# Mutating a nanobody against the bacterial ribosomal processing cysteine protease Prp

Target sequence: MIKVHLIKKDDQYISLEVVGHANYAEHGQDLVCAAVSAIVIGGFNAFNDSDIKSIELKEGYAFVEVDLNKGQEVLKVLEIQLKTLEESYPKYIKIK

Starting nanobody, numbered sequentially along the chain: EVQLVESGGGLVQAGGSLRLSCVASGIEVKNRFLAWYRQPPGNERDWVATIAKGHPTYADSVKGRFTVSRDNAKNTLYLQMNSLEPEDTATYYCWDANLNIWGQGTLVTVSS

Here is the predicted structure of the unmutated complex.
């Protein structure tokens, strides 16, 4: 199960955390892992470097925090893409 | 074809320094999320350092001793390792998060 934690405050995106790229041997998990990786890596690449307060990327873990009022459009797209994926594969990805 | 090739490993005494290199081909390092991992003998791979969007991050065990950097002109990721300890003995791997691709590794042995 891939877990996504998206933090907002006062309608502003603050941070995104994605955990659980781990190898699951079940049908559909490899597809969902590949899709999440593409969404997260592509989205993290889309930030202006100066808008990032904190970023961490390692196997099975991704995290970004933005400065106040920065990176909002990127995080909005990431939320939409991840929620679209959750609607199709609710067994493999959960967004809170 | 995308490849990552590590080099610079070797035998060094405790307290010494080494600089590892990871030369990339088929990708440009400037737009990648690149990391160093290490695998101590008989153990699992441990995360060492990542560089992403100009932000380096480090495992607690290497903070202050190791520095990750990149040279975009040479298409190379570096790991500068100072104040080496015997516990740093491992095979060091370069990892590209974008494609989930690993290099072949370079062995670092730190003797007391």
């Amino acid at each position: 199960m891939i877990k996504v934690h998206l933090i907002k405050k006062d309608d502003q995106y603050i941070s995104l955390e994605v955990v659980g790229h781990a190898n699951y041997a079940e049908h559909g998990q490899d597809l969902v892992c590949a899709a999440v990786s593409a969404i997260v890596i592509g989205g993290f690449n889309a930030f202006n470097d100066s808008d990032i307060k904190s970023i961490e990327l390692k196997e099975g873990y991704a995290f970004v925090e933005v400065d106040l009022n920065k990176g909002q459009e990127v995080l909005k797209v990431l939320e939409i893409q991840l929620k679209t994926l959750e609607e199709s594969y609710p067994k493999y990805i959960k967004i809170k | 074809e995308v490849q990552l090739v590590e080099s610079g490993g070797g035998l060094v005494q405790a307290g010494g320094s080494l600089r590892l290199s990871c030369v990339a081909s088929g990708i440009e390092v400037k737009n990648r999320f690149l990391a160093w991992y290490r695998q101590p003998p008989g153990n699992e791979r441990d995360w060492v350092a990542t560089i992403a969007k100009g932000h380096p991050t480090y495992a607690d065990s290497v903070k202050g001793r190791f520095t990750v950097s990149r040279d975009n002109a040479k298409n190379t990721l570096y790991l500068q390792m100072n104040s080496l300890e015997p516990e740093d003995t491992a095979t060091y791997y370069c990892w590209d998060a974008n494609l989930n691709i690993w290099g072949q590794g370079t062995l670092v042995t730190v003797s007391s």

All structures and changes in binding described here are computed predictions rather than measurements.

## Phenylalanine 33 to tryptophan, alanine 97 to serine

The binder's Phe33, in CDR1, packs against the target's Ile41, Phe44, Asn45 and Leu57, while Ala97 in CDR3 grazes Ile41 and Leu57. Against the target, this mutant is predicted to perform worse than the starting design, which remains the current lead.

Trp33 hydrogen-bonds to Asn45 but gives up Ile41, Ser97 only brushes Ile41, and the binder's Ala52 loses the target's Ile55. The larger ring may fit this mostly hydrophobic patch less well.

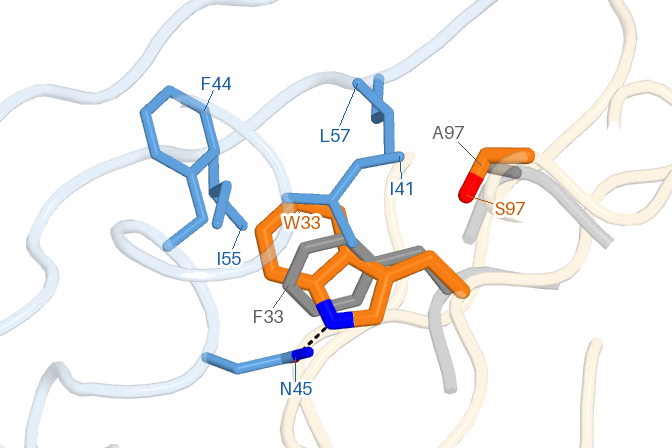
Phenylalanine 33 to tryptophan and alanine 97 to serine, with old side chains gray, new ones orange, and the target's Ile41, Phe44, Asn45, Ile55 and Leu57 blue. Here and below, any dashes link polar atoms that lie close in one sampled model; the text goes by what most predictions agree on, which may be fewer bonds.

## Asparagine 31 to glycine, threonine 57 to serine, asparagine 98 to glutamine

The binder's Asn31 (CDR1) skims the target's Asn45, Thr57 (CDR2) skims Ile55 and Glu56, and Asn98 (CDR3) rests on Ile41. Carrying these mutations, the binder is predicted to be much like the current lead, which stays.

Each replacement repeats its predecessor's contacts, and framework Trp47 picks up the target's Glu56. Presumably too little changes to matter.

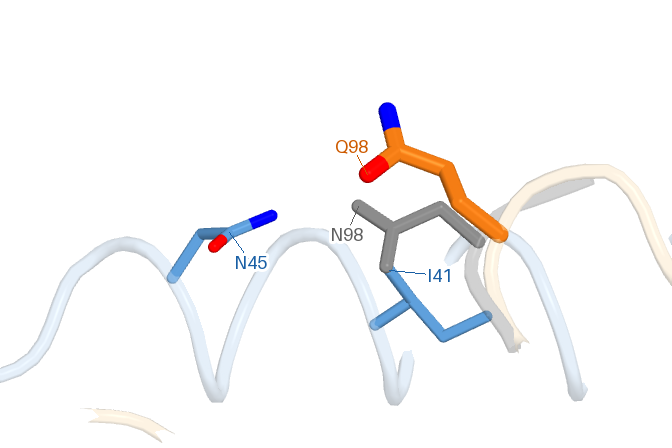
Asparagine 98 to glutamine, with the target's Ile41 and Asn45.

## Lysine 53 to tryptophan, histidine 55 to arginine

In CDR2, Lys53 forms a salt bridge with the target's Asp49, hydrogen-bonds to the backbone of Asn45 and Phe47, and packs on these and Ile52. The binder's His55 lies against the target's Ile52 and Ile55. This mutant is expected to bind on par with the current lead and is not kept.

Trp53 packs on the target's Phe47, Asp49, Ile52 and Ile55. Arg55 takes over the salt bridge and hydrogen-bonds to the backbone of Asp49 and Ile52. The positive charge has effectively moved along the loop, so gains and losses may cancel.

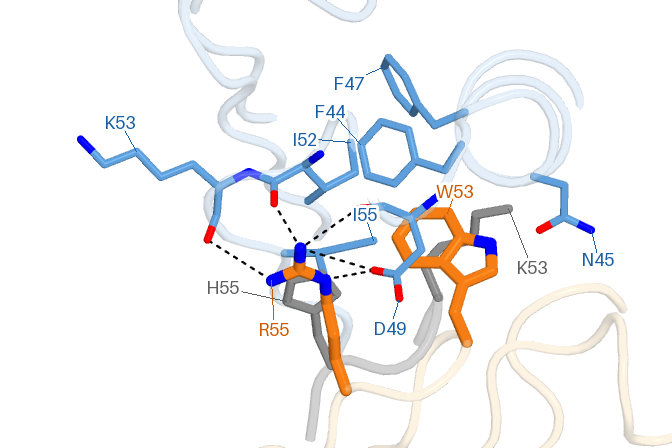
Lysine 53 to tryptophan and histidine 55 to arginine, with the target's Phe47, Asp49, Ile52 and Ile55.

## Phenylalanine 33 to tryptophan, threonine 50 to serine, lysine 53 to alanine

The binder's Phe33 and Thr50 (CDR2) both pack on the target's Leu57, Thr50 also hydrogen-bonds to its backbone, and Lys53 pairs with Asp49. Predicted performance is far worse than the current lead's.

No reliable binding arrangement emerges, so there are no new contacts to read. Removing the salt bridge while disturbing the packing around Leu57 may be too much at once.

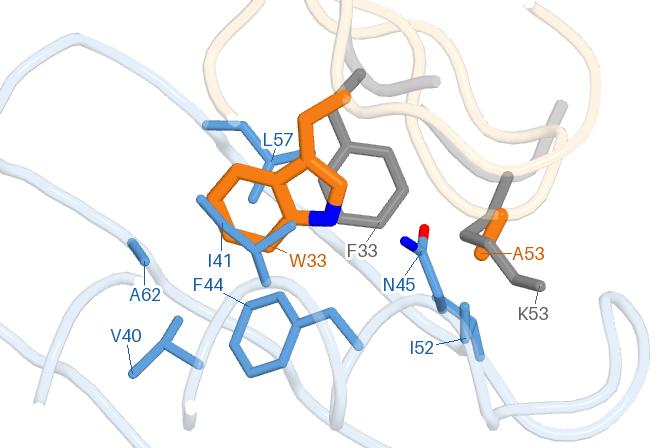
Phenylalanine 33 to tryptophan and lysine 53 to alanine, with the target's Ile41, Phe44, Asn45, Ile52 and Leu57.

## Threonine 50 to leucine, histidine 55 to aspartate, alanine 97 to glutamate

The binder's Thr50 holds the backbone of the target's Leu57, His55 covers Ile52 and Ile55, and Ala97 sits at the edge of Ile41 and Leu57. With these mutations, the binder is predicted to be far weaker than the current lead.

Again the complex cannot be placed with confidence. Any of the mutations could be responsible: leucine lacks the hydroxyl, Asp55 brings negative charge toward the target's Asp49, and Glu97 puts a charge beside hydrophobic residues.

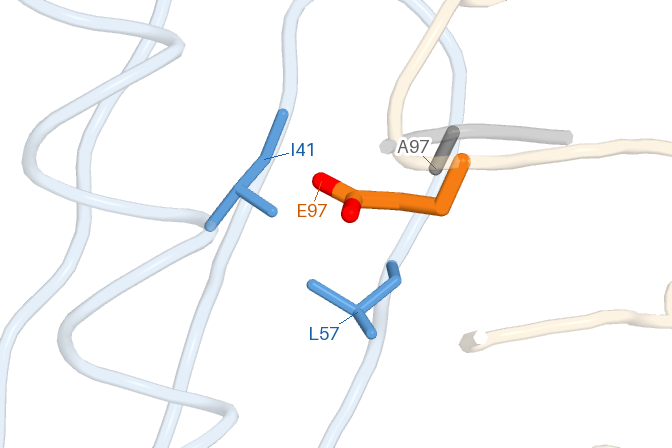
Alanine 97 to glutamate, with the target's Ile41 and Leu57.

## Phenylalanine 33 to glycine, glycine 54 to threonine, tryptophan 95 to tyrosine

The binder's Phe33 covers the target's Ile41, Phe44, Asn45 and Leu57, Gly54 (CDR2) just reaches Asp49, and Trp95 (CDR3) lies on Lys58 and Glu59. This mutant is expected to show weaker binding than the current lead.

Gly33 retains only a trace of contact with Leu57, and Tyr95 keeps Glu59 but not Lys58. Thr54 now packs on Asp49, which apparently cannot make up for the lost aromatic surface.

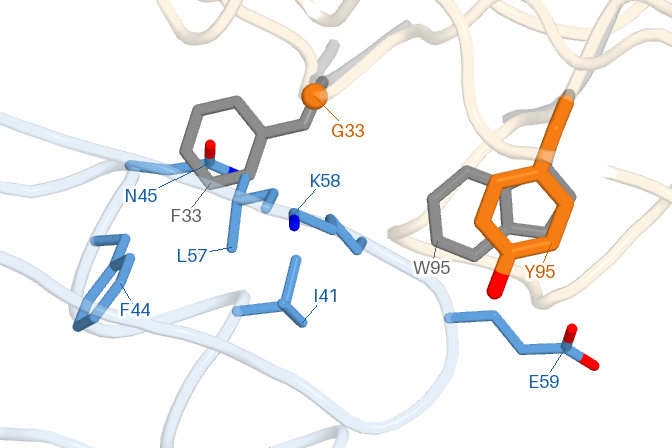
Phenylalanine 33 to glycine and tryptophan 95 to tyrosine, with the target's Ile41, Phe44, Leu57, Lys58 and Glu59.

## Asparagine 31 to leucine, phenylalanine 33 to isoleucine, tryptophan 95 to tyrosine

The binder's Asn31 brushes the target's Asn45, Phe33 spans Ile41 to Leu57, and Trp95 rests on Lys58 and Glu59. Against the target, the mutant is predicted to do worse than the current lead.

Leu31 stays marginal, Ile33 keeps only Phe44 and Leu57, and Tyr95 has no stable contact. Being hydrophobic may not be enough at position 33, where a flat ring reaches more of the patch.

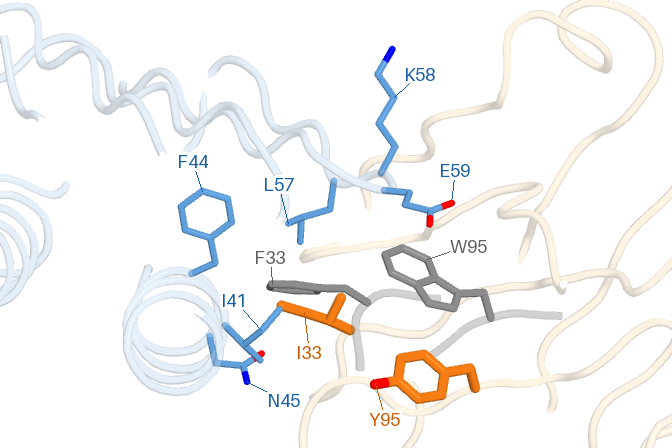
Phenylalanine 33 to isoleucine and tryptophan 95 to tyrosine, with the target's Ile41, Phe44, Leu57, Lys58 and Glu59.

## Asparagine 98 to histidine, asparagine 100 to threonine

In CDR3, Asn98 packs on the target's Ile41 and Asn100 grazes Glu59. Carrying both mutations, the binder is predicted to be about as strong as the current lead, which is retained.

His98 still sits on Ile41, and Thr100 loses a contact that was probably worth little.

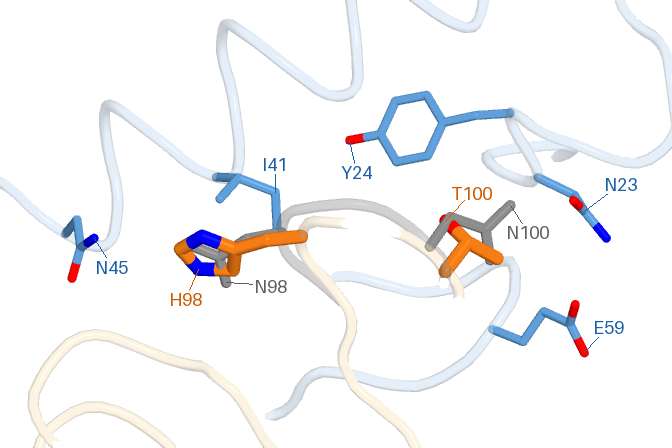
Asparagine 98 to histidine and asparagine 100 to threonine, with the target's Ile41 and Glu59.

## Lysine 53 to tryptophan, asparagine 98 to tyrosine

The binder's Lys53 ties into the target's Asn45, Phe47, Asp49 and Ile52, whereas Asn98 touches only Ile41. This mutant is expected to show stronger binding and becomes the current lead.

Tyr98 lies along the target's helix, covering Ala38, Ile41 and Gly42, and its backbone hydrogen-bonds to Ser37. Trp53 trades the salt bridge for packing on the target's Phe47, Asp49, Ile52 and Ile55. The binder's Asn31 gains a backbone hydrogen bond to Asn45, while His55 leaves Ile52.

Alanine and glycine leave room on a helix for a broad ring, which may be why tyrosine reaches surface that glutamine and histidine miss. Neither mutation is tested alone, so the credit is shared.

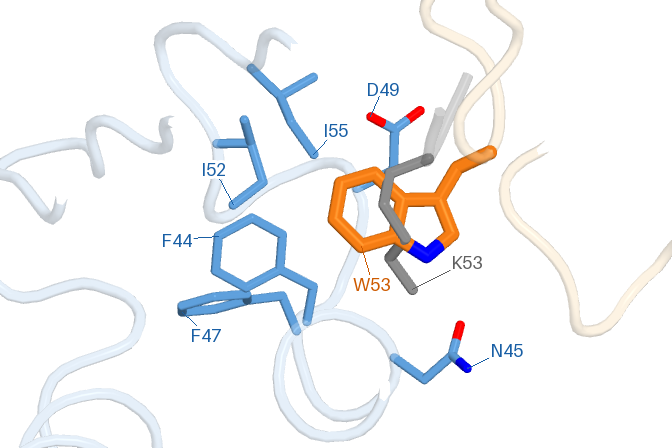
Lysine 53 to tryptophan, with the target's Phe47, Asp49, Ile52 and Ile55.

## Glycine 54 to serine, histidine 55 to arginine, threonine 57 to asparagine

In the current lead, Gly54 grazes the target's Asp49, His55 hydrogen-bonds to Asp49 and packs on Ile55, and Thr57 brushes Ile55. The mutant is predicted to perform better, and all three mutations are carried forward.

Ser54 hydrogen-bonds to Asp49. Arg55 restores a salt bridge there and bonds to the backbone of the target's Asp49 and Ile52, while Asn57 bonds to that of Ile55. Together they probably help by supplying donors to a carboxylate and exposed backbone.

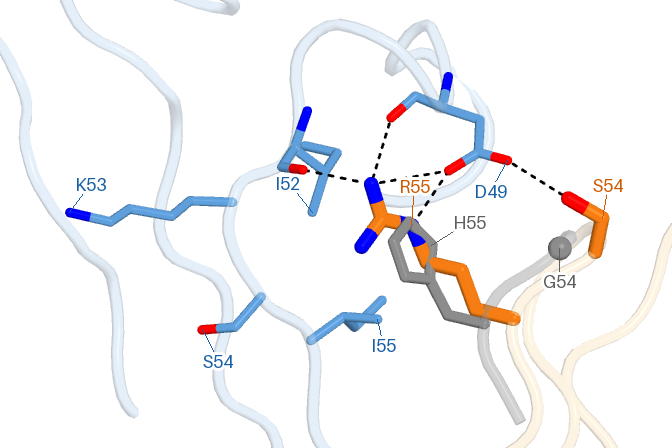
Histidine 55 to arginine and glycine 54 to serine, with the target's Asp49, Ile52 and Ile55.

## Alanine 52 to valine, serine 54 to tyrosine

In CDR2, Ala52 packs on the target's Ile55 and Ser54 hydrogen-bonds to Asp49. With these mutations, the binder is predicted to be weaker than the current lead.

Val52 adds contact with the target's Leu57, but Tyr54 finds no steady partner. Its hydroxyl probably sits too far out to replace serine's.

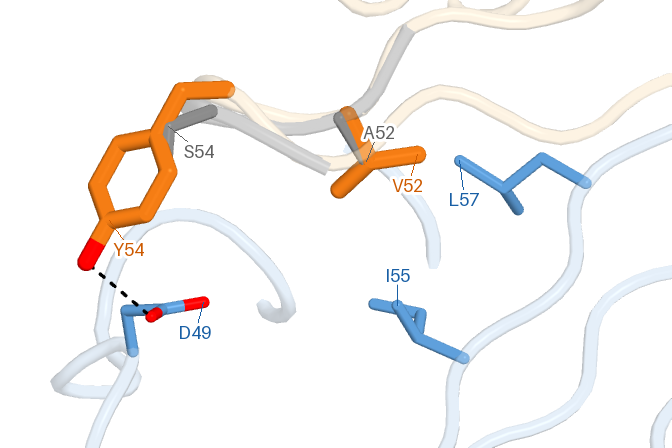
Alanine 52 to valine and serine 54 to tyrosine, with the target's Asp49, Ile55 and Leu57.

## Alanine 52 to methionine, proline 56 to isoleucine

The binder's Ala52 rests on the target's Ile55, while Pro56, also in CDR2, makes no lasting contact. This mutant is expected to bind more strongly and takes over as the current lead.

Met52 still packs on Ile55 and Ile56 stays off the target, so their own contacts do not explain the gain. Elsewhere, the binder's Trp53 now packs on and hydrogen-bonds to Asn45, Ala97 settles on Leu57, and Phe33 loses Ile41. The loop may have reseated slightly.

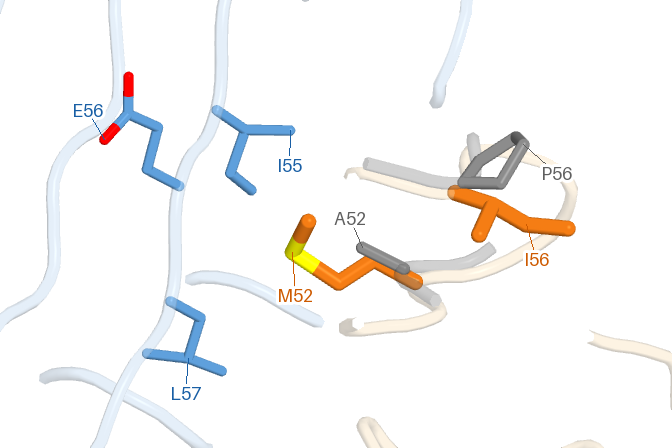
Alanine 52 to methionine and proline 56 to isoleucine, with the target's Ile55, Glu56 and Leu57.

## Serine 54 to arginine, tyrosine 98 to phenylalanine, asparagine 100 to aspartate

The binder's Ser54 bonds to the target's Asp49, Tyr98 covers the helix from Ser37 to Gly42, and Asn100 skims Tyr24 and Glu59. The mutant is predicted to perform worse than the current lead.

Phe98 preserves the tyrosine's contacts, so suspicion falls elsewhere. Arg54 fails to engage Asp49, Asp100 sets a like charge near Glu59, and the binder's Asn31 and Trp53 lose their hydrogen bonds to Asn45.

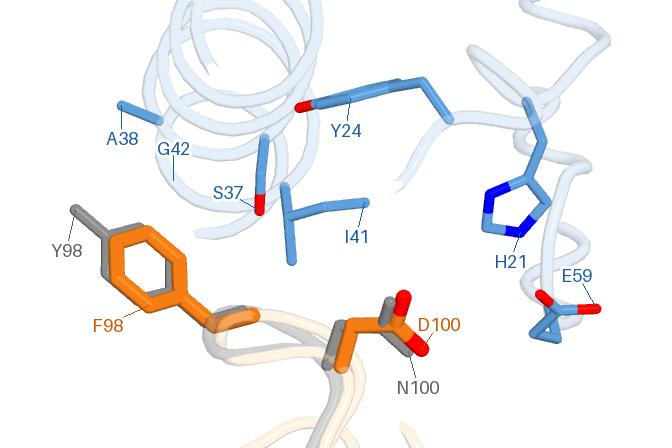
Tyrosine 98 to phenylalanine and asparagine 100 to aspartate, with the target's Ser37, Ala38, Ile41, Gly42 and Glu59.

## Phenylalanine 33 to asparagine, leucine 99 to valine

The binder's Phe33 now packs on the target's Phe44, Asn45 and Leu57, while Leu99 in CDR3 has no steady contact. Carrying these mutations, the binder is predicted to be weaker than the current lead.

Asn33 keeps only Leu57, and Val99 remains unengaged. The binder's Met52 gains Leu57 and Ala97 gains Ile41, but its hydrogen bonds to Asn45 disappear and Trp53 leaves Phe47. The phenyl ring may also help position its neighbors.

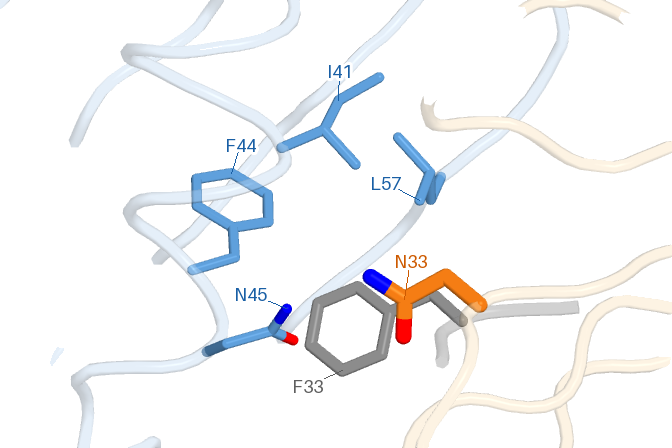
Phenylalanine 33 to asparagine, with the target's Ile41, Phe44, Asn45 and Leu57.

## Phenylalanine 33 to serine, alanine 97 to tyrosine, leucine 99 to phenylalanine

The binder's Phe33 and Ala97 both lean on the target's Leu57, and Leu99 has no regular partner. This mutant is expected to show far weaker binding than the current lead.

No dependable complex is obtained. Plausibly serine leaves the hydrophobic patch uncovered while tyrosine crowds a site that suits alanine.

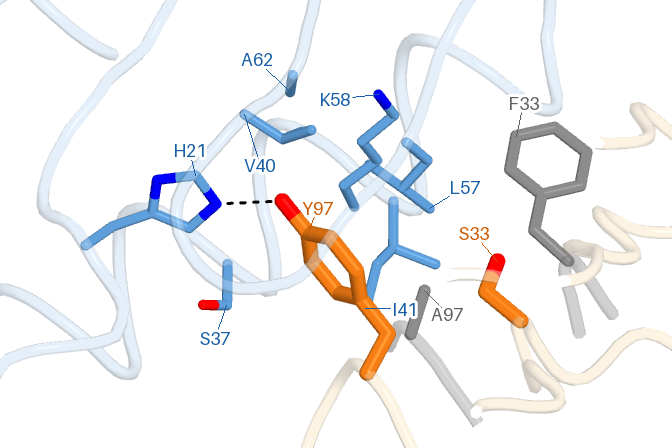
Alanine 97 to tyrosine and phenylalanine 33 to serine, with the target's Val40, Ile41 and Leu57.

## Arginine 55 to glutamate, asparagine 57 to leucine

The binder's Arg55 pairs with the target's Asp49, bonds to nearby backbone and packs on Ile52 and Ile55. Asn57 by now only grazes Ile55 and Glu56. The mutant is predicted to perform far worse than the current lead.

Leu57 in the binder is just as peripheral, but Glu55 is left merely brushing the target's Ile55. Charge reversal beside Asp49 is the likely cause, consistent with the earlier aspartate mutant.

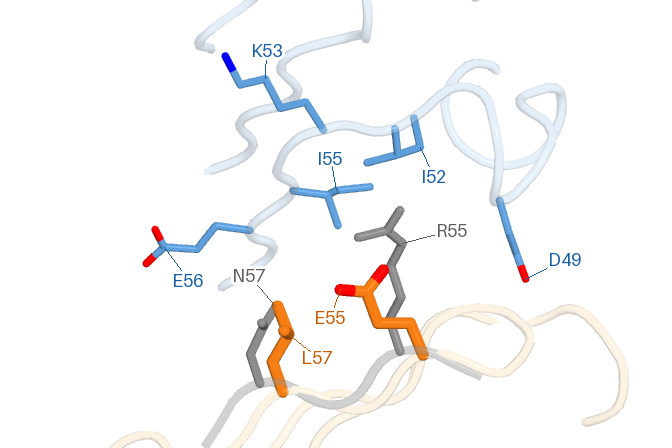
Arginine 55 to glutamate and asparagine 57 to leucine, with the target's Asp49, Ile52, Ile55 and Glu56.

## Tryptophan 95 to tyrosine, leucine 99 to tyrosine

The binder's Trp95 packs on the target's Lys58 and Glu59, while Leu99 holds no steady contact. With both tyrosines, the binder is predicted to be far weaker than the current lead.

Tyr95 loses Lys58 and Tyr99 adds no contact. The backbone hydrogen bonds from the binder's Asn31 to Asn45 and from Tyr98 to Ser37 also go, suggesting that the smaller ring or its new neighbor unsettles the wider interface.

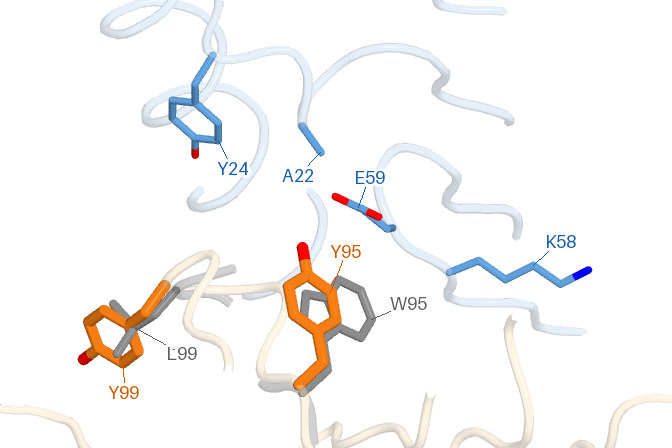
Tryptophan 95 to tyrosine and leucine 99 to tyrosine, with the target's Tyr24, Lys58 and Glu59.

## The final design and what Prp wants from a binder

The best design carries Met52, Trp53, Ser54, Arg55, Ile56, Asn57 and Tyr98. It is predicted to bind far better than the start, with a confidently modelled interface.

Final sequence: EVQLVESGGGLVQAGGSLRLSCVASGIEVKNRFLAWYRQPPGNERDWVATIMWSRINYADSVKGRFTVSRDNAKNTLYLQMNSLEPEDTATYYCWDAYLNIWGQGTLVTVSS

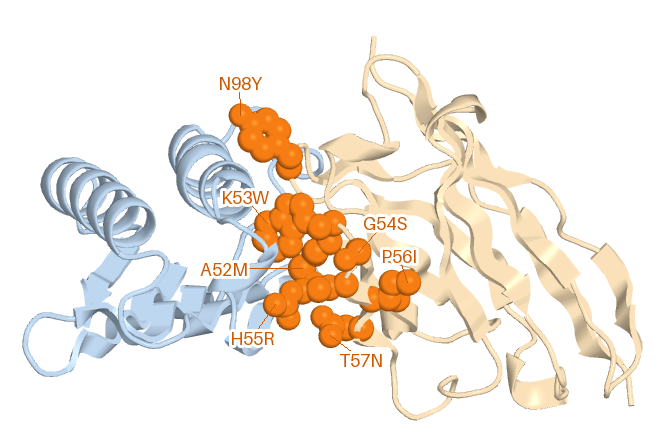
The final complex, with the target pale blue, the binder pale orange and side chains that differ from the start as orange spheres.

The predictions favor aromatic side chains at the core: Phe33 on the target's Phe44, Asn45 and Leu57, Trp53 across Phe44 to Ile55, Trp95 on Lys58 and Glu59, and Tyr98 over Ala38, Ile41 and Gly42. Around the target's Asp49, they favor a positive charge at binder position 55 and a small hydrogen-bond donor at 54. The binder's Thr50 and framework Tyr37 hold the backbone of the target's Leu57 and Glu59, Met52 covers Ile55, and position 97 seems best kept small and nonpolar.

The models argue against acidic residues facing the target's Asp49 or Glu59, bulky side chains at binder position 54, and replacing Phe33, Thr50 or Trp95. Since every mutant combines changes, these preferences are inferred from recurring patterns rather than isolated effects.